Changing a minibinder against the sigma factor SigW

The target was the ECF RNA polymerase sigma factor SigW from Eubacteriales.

Target sequence: MLASIFKNRKDVPDTETLIDLYGNDVLRICMYYMKNKDDAEDAFQDVFVKIHKNKSQYEAKASIKTWITRIAINTCKDILKSSWNKKTTYLDGNISDELIYHDEVSLGDEVYEAIQSLSDIYKEVIFLKYYNDMTAKEISAITGASESAINSRILRAKTELRNILTQKGIDISG

Starting minibinder: MLRELMFEVLRQIFRIIMALVFFKLFFGGGEDNPIYKKLEKRKEKKEKKAKIYWRLWMASKRR

Every structure described here, and every gain, loss or tie, was computed rather than measured.

The first variant changed binder Leu10 to Glu and Trp57 to Tyr, and it was predicted to bind better than the starting design. Leu10, on the first helix, had rested against the target's Leu27, Arg28 and Met31. Glutamate kept the packing on Arg28 and Met31 while adding a salt bridge to Arg28 and a hydrogen bond to Asn24. On the second helix, Tyr57 hydrogen-bonded to target Glu41, which tryptophan had only leaned on. Both changes gave polar target groups a partner, though their contributions could not be separated. This variant became the running best.

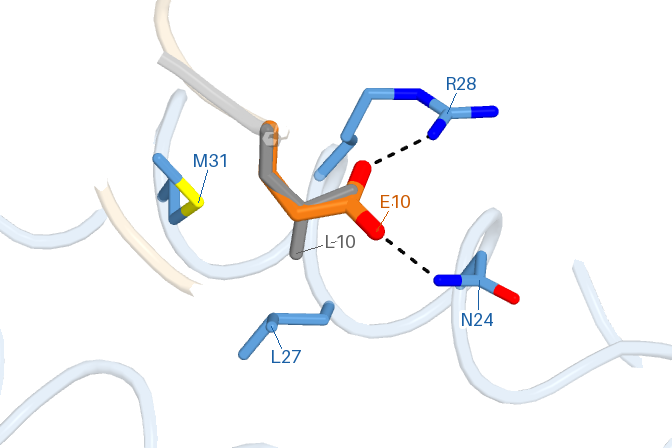
Binder Leu10 to Glu beside target Asn24, Leu27, Arg28 and Met31, with the old side chain gray, the new one orange and target residues blue. The close-ups each come from a single predicted structure, whose polar contacts are dashed; only those that persist from model to model count as bonds in the text.

Next, binder Arg15 to Tyr was combined with Lys51 to Leu, and predicted affinity was lower. Tyrosine reached the backbone of target Leu91 and packed against Ile95, Leu99 and Tyr112, but gave up arginine's salt bridge to Asp109. Leu51 could not replace lysine's hydrogen bonds to target Asn24 and the Asp20 backbone. Either loss may have outweighed the new packing, and the pair was discarded.

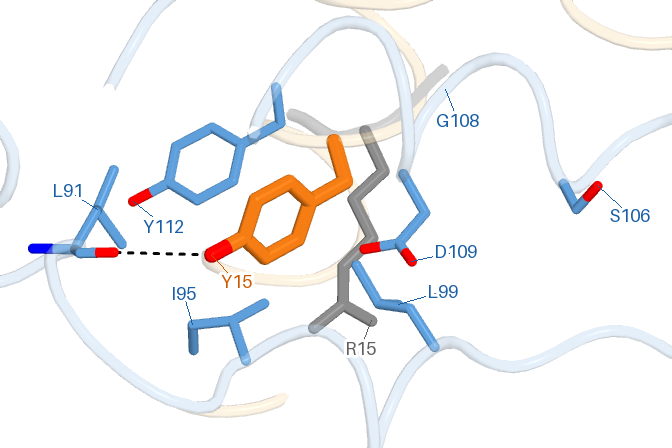
Binder Arg15 to Tyr, with target Leu91, Ile95, Leu99, Asp109 and Tyr112.

With binder Arg3 changed to Thr and Gln12 to Asp, the design was far less likely to bind, by the model. Arg3, at the start of the first helix, had formed salt bridges with target Asp38 and Glu41, whereas the short, neutral threonine only grazed Glu41. Position 12 made no lasting contact in either form. The lost charge pairing was the more visible cause, although Asp12 may also have mattered. Neither change was kept.

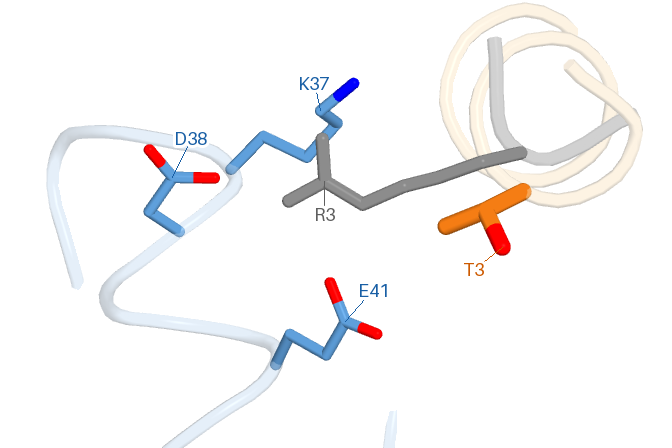
Binder Arg3 to Thr, with target Lys37, Asp38 and Glu41.

A variant carrying binder Phe7 to Ile and Lys51 to Glu was predicted to bind far worse. The phenyl ring had lain against target Leu27, Met31 and Lys37, and Lys51 had donated hydrogen bonds near target Asp20, where a negative charge might be repelled. The model could not place this variant reliably, so there were no new contacts to interpret, and it was set aside.

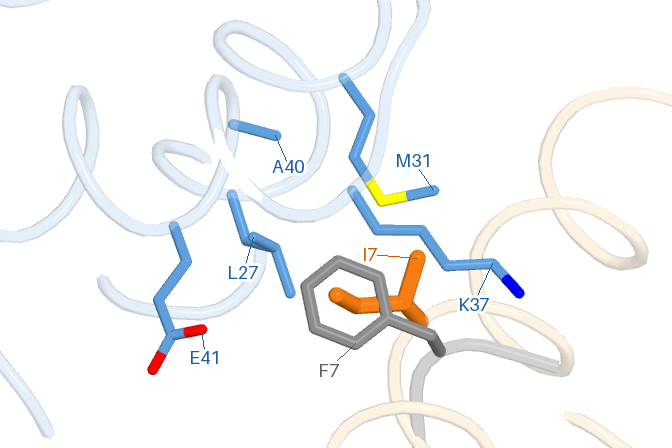
Binder Phe7 to Ile, with target Leu27, Met31, Lys37, Ala40 and Glu41.

Changing binder Ile17 to Lys left predicted affinity about the same. Lysine's hydrocarbon stem packed on target Tyr131 as isoleucine had, but its positive charge came close to target Arg28. Added packing by binder Val21 and Phe26 may have offset any repulsion. The running best kept Ile17.

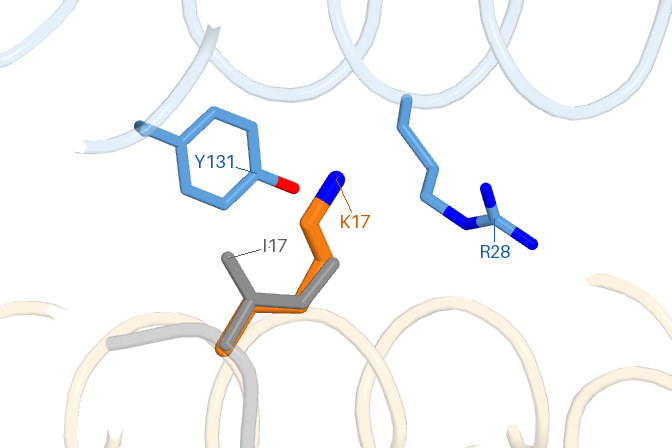
Binder Ile17 to Lys, with target Arg28 and Tyr131.

Binder Phe7 to Glu, together with Gln12 to Tyr, gave a much lower predicted affinity. No dependable bound arrangement emerged. Putting a carboxylate where a ring had covered target Leu27 and Met31 was a plausible cause, since burying a charge is costly, but the effect of Tyr12 was unknown. Both changes were dropped.

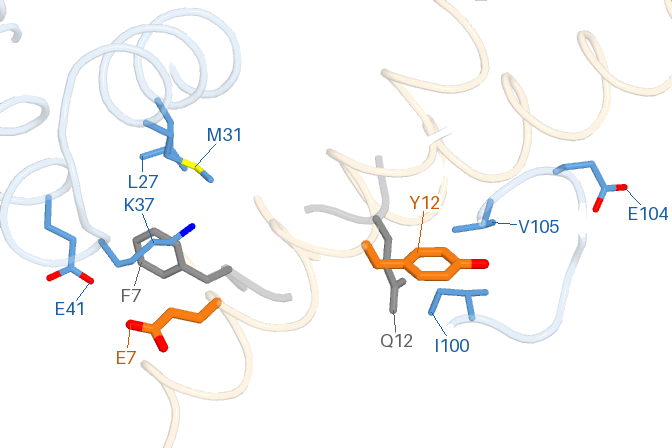
Binder Phe7 to Glu and Gln12 to Tyr, with target Leu27, Met31, Lys37, Glu41, Ile100, Glu104 and Val105.

The change of binder Trp54 to Ile, on the second helix, was predicted to improve binding. Tryptophan had spread over target Ile19, Gly23, Asn24, Leu27 and Phe44 and hydrogen-bonded to the Ile19 backbone. Isoleucine retained only the packing on Gly23, Asn24 and Phe44. Elsewhere, however, binder Met58 reached Phe44, Phe7 reached Ala40 and Ile17 reached Arg28. Removing the bulky ring may have let both helices settle more comfortably, showing why a change should be judged across the whole interface. Ile54 joined the running best.

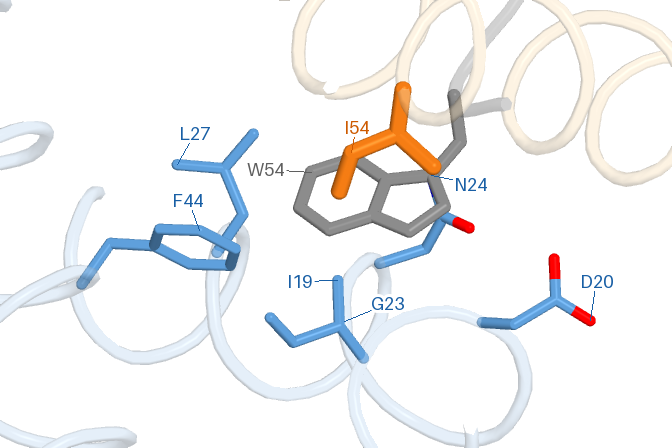
Binder Trp54 to Ile, with target Ile19, Asp20, Gly23, Asn24, Leu27 and Phe44.

Binder Lys61 to Arg made little difference to predicted binding. Lysine, near the end of the second helix, had formed a salt bridge with target Glu41, while arginine only brushed Glu41 and Gln45. That bridge apparently contributed little, perhaps because such pairs compete with water at an interface's edge. Lys61 stayed.

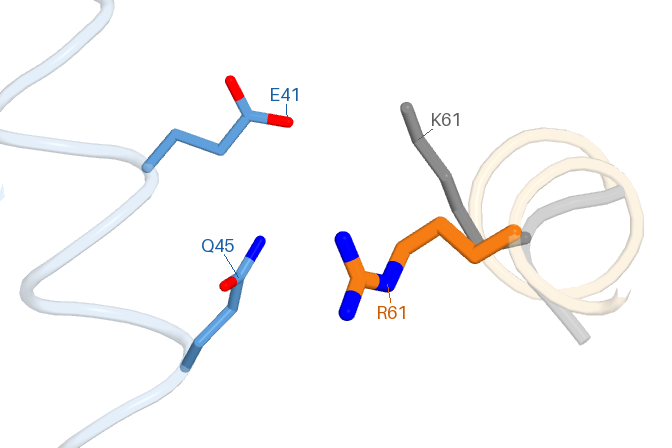
Binder Lys61 to Arg, with target Glu41 and Gln45.

When binder Ile54 was changed to Arg, the design was about as likely to bind as the running best, by the model. Arginine lost the packing on target Phe44 but lay along Ile19, Gly23 and Asn24, hydrogen-bonding to Asn24 and to the backbone of Ile19 and Asp20. Polar bonds seemed able to substitute for nonpolar packing here. With no clear gain, Ile54 remained.

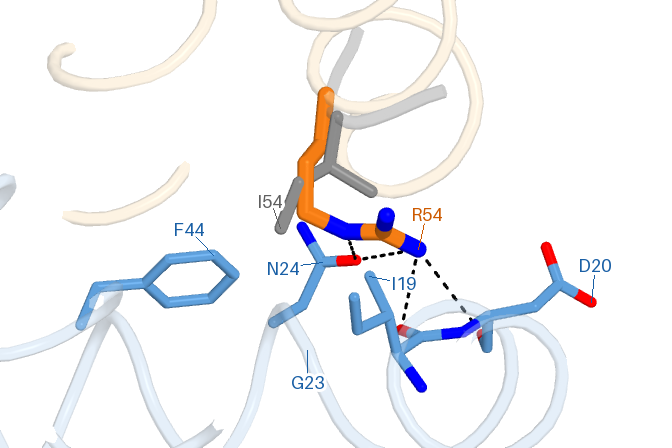
Binder Ile54 to Arg, with target Ile19, Asp20, Gly23, Asn24 and Phe44.

Binder Phe7 to Ile was then made alone, and predicted affinity was far lower. In the running best, the ring touched target Leu27, Met31, Lys37, Ala40 and Tyr90. Isoleucine reached only Lys37, and nearby binder Glu10 lost its hydrogen bond to Asn24 and its packing on Arg28. Being hydrophobic was evidently not enough, and the site seemed to need the ring's reach and flat face. Phe7 was retained.

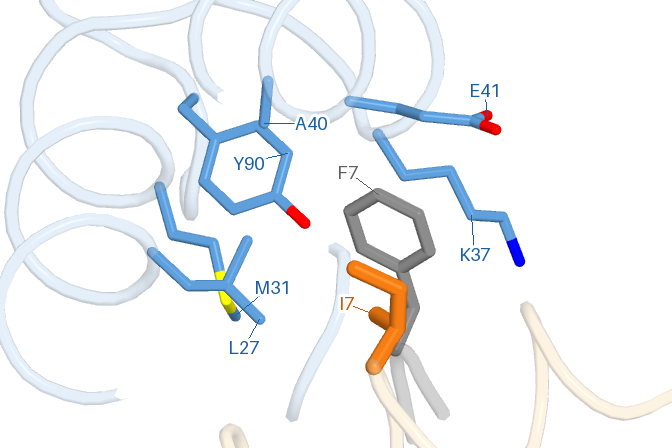
Binder Phe7 to Ile, with target Leu27, Met31, Lys37, Ala40, Glu41 and Tyr90.

The variant with binder Met58 changed to Phe was predicted to bind better. Both side chains packed on target Ile19 and Phe44, so the partners alone did not explain the gain. A rigid ring may have covered this nonpolar patch more fully than flexible methionine, and neighboring binder Tyr57 now also touched Phe44. Phe58 was carried forward into the new running best.

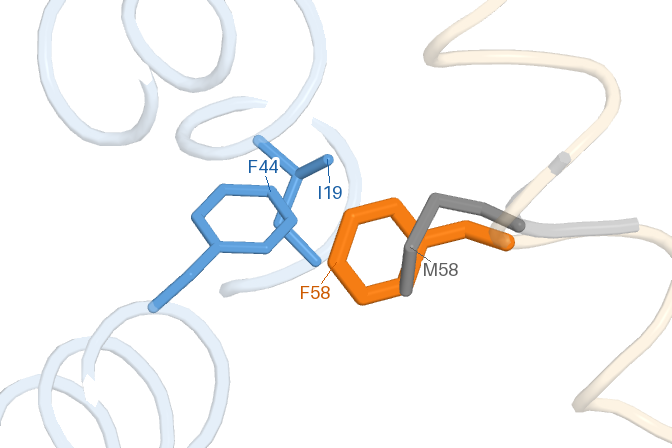
Binder Met58 to Phe, with target Ile19 and Phe44.

Pairing binder Arg15 to Tyr with Leu39 to Asn made binding much less likely, by the model. Arg15 had packed on target Val105 and paired with Asp109, while Leu39, on the second helix, had rested against Glu104. The variant's position on the target was too uncertain to reveal what replaced these contacts or which change mattered more. It was not kept.

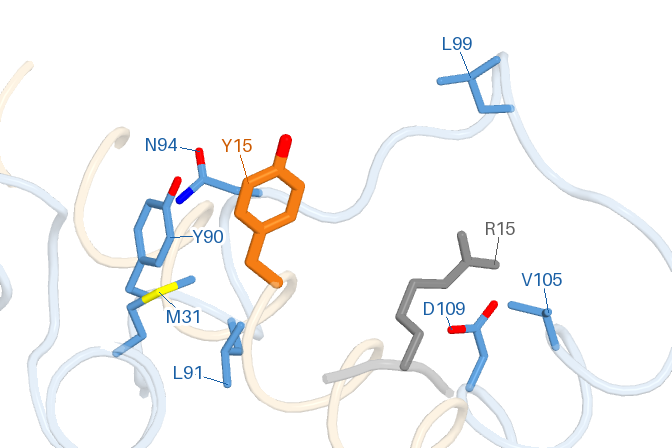
Binder Arg15 to Tyr, with the variant laid onto the earlier design's pose near target Leu91, Leu99, Val105 and Asp109.

On its own, binder Arg15 to Gln lowered predicted affinity. Glutamine still hydrogen-bonded to target Asp109, but the salt bridge and the packing on Val105 were gone. A neutral hydrogen bond thus appeared to be a poor substitute for a long, positive side chain, which also fitted both variants carrying Tyr15. Arg15 stayed.

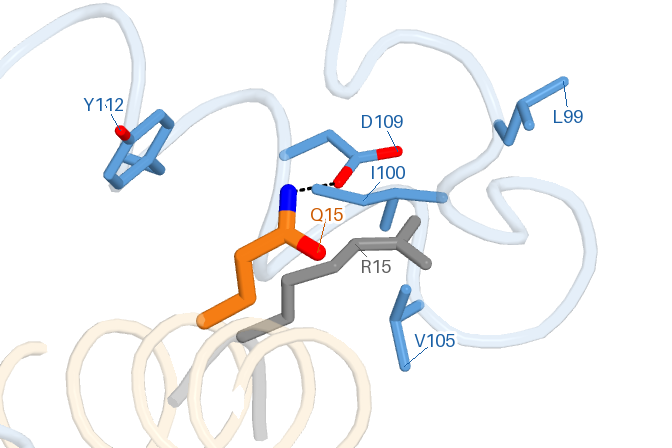
Binder Arg15 to Gln, with target Leu99, Ile100, Val105, Asp109 and Tyr112.

Binder Val21 to Thr, late in the first helix, was predicted to bind worse. Valine had packed against target Tyr130 and Tyr131, whereas threonine touched only Tyr130. The two side chains have nearly the same shape, so the likely cost was exchanging a methyl for a hydroxyl that found no hydrogen-bond partner on the target. The running best kept valine.

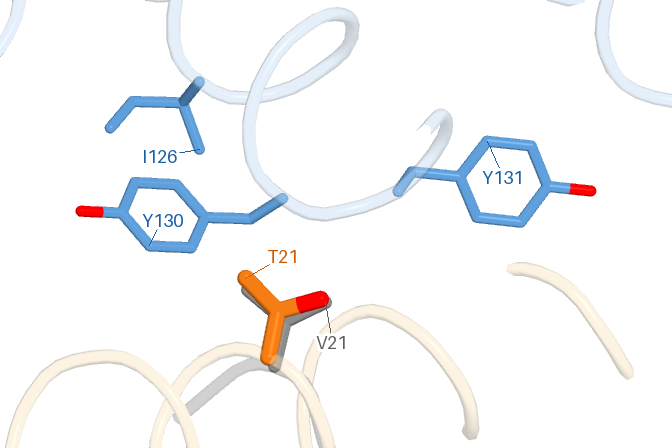
Binder Val21 to Thr, with target Ile126, Tyr130 and Tyr131.

With binder Phe22 changed to Tyr, predicted affinity was lower. Phenylalanine had sat among target Leu107, Val111, Leu165, Ile170 and Ile172. Tyrosine gained a hydrogen bond to the Asp171 backbone but lost Leu165 and Ile172. Accommodating the hydroxyl probably shifted the ring within this hydrophobic pocket, at a cost the new bond did not repay. The change was dropped.

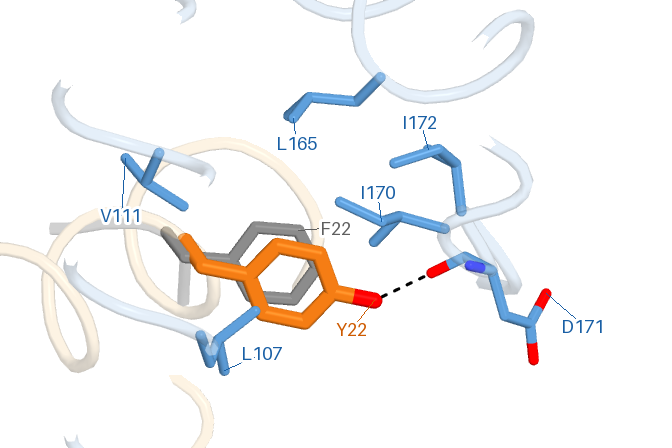
Binder Phe22 to Tyr, with target Leu107, Val111, Leu165, Ile170, Asp171 and Ile172.

Binder Arg42 to Glu left the design less likely to bind, by the model. From the second helix, arginine had formed salt bridges with target Asp103 and Glu104. Glutamate made no lasting contact, as might be expected of a negative side chain facing an acidic stretch. Arg42 was retained.

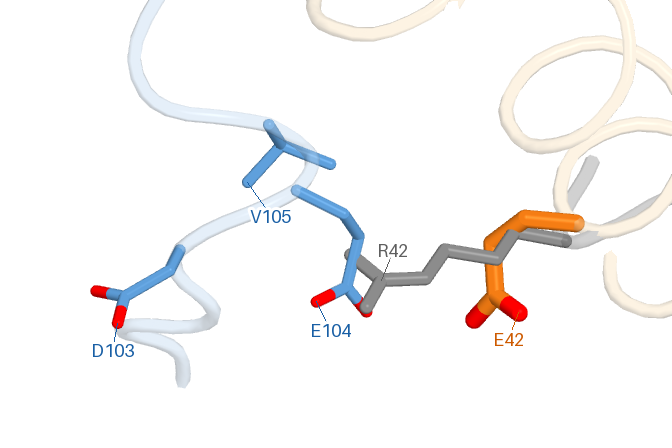
Binder Arg42 to Glu, with target Asp103, Glu104 and Val105.

The best design overall carried Leu10 to Glu, Trp54 to Ile, Trp57 to Tyr and Met58 to Phe. It was predicted to bind far better than the starting design, and its interface was modelled with confidence.

Final sequence: MLRELMFEVERQIFRIIMALVFFKLFFGGGEDNPIYKKLEKRKEKKEKKAKIYIRLYFASKRR

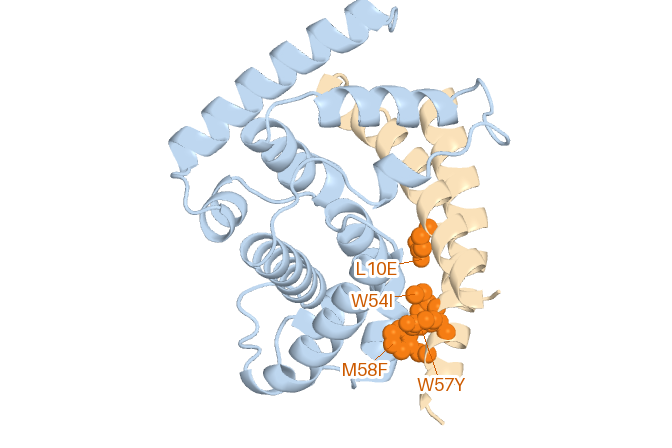
The final complex, with the target pale blue, the binder pale orange and side chains that differ from the start shown as orange spheres.

Against SigW, the predictions favored nonpolar side chains matched closely to each patch. These were binder Phe7 over target Leu27 and Met31, Val21 against Tyr130 and Tyr131, Phe22 in the pocket lined by Leu107, Val111 and Leu165, and Phe58 on Ile19 and Phe44. Binder Phe14, Met18, Leu25 and Phe26 also packed broadly but were never varied. At binder position 54, isoleucine or arginine was preferred to tryptophan, while positions 17 and 61 tolerated the changes tried.

Around this packing, the predictions favored positive binder residues facing target acids, namely Arg15 at Asp109, Arg42 at Asp103 and Glu104, and probably Arg3 at Asp38 and Glu41. They also favored, as a pair, binder Glu10 at target Arg28 and Asn24 and binder Tyr57 at target Glu41. The changes they argued against were removing the ring at position 7, adding a hydroxyl at 21 or 22, and neutralizing or reversing the charges of those arginines.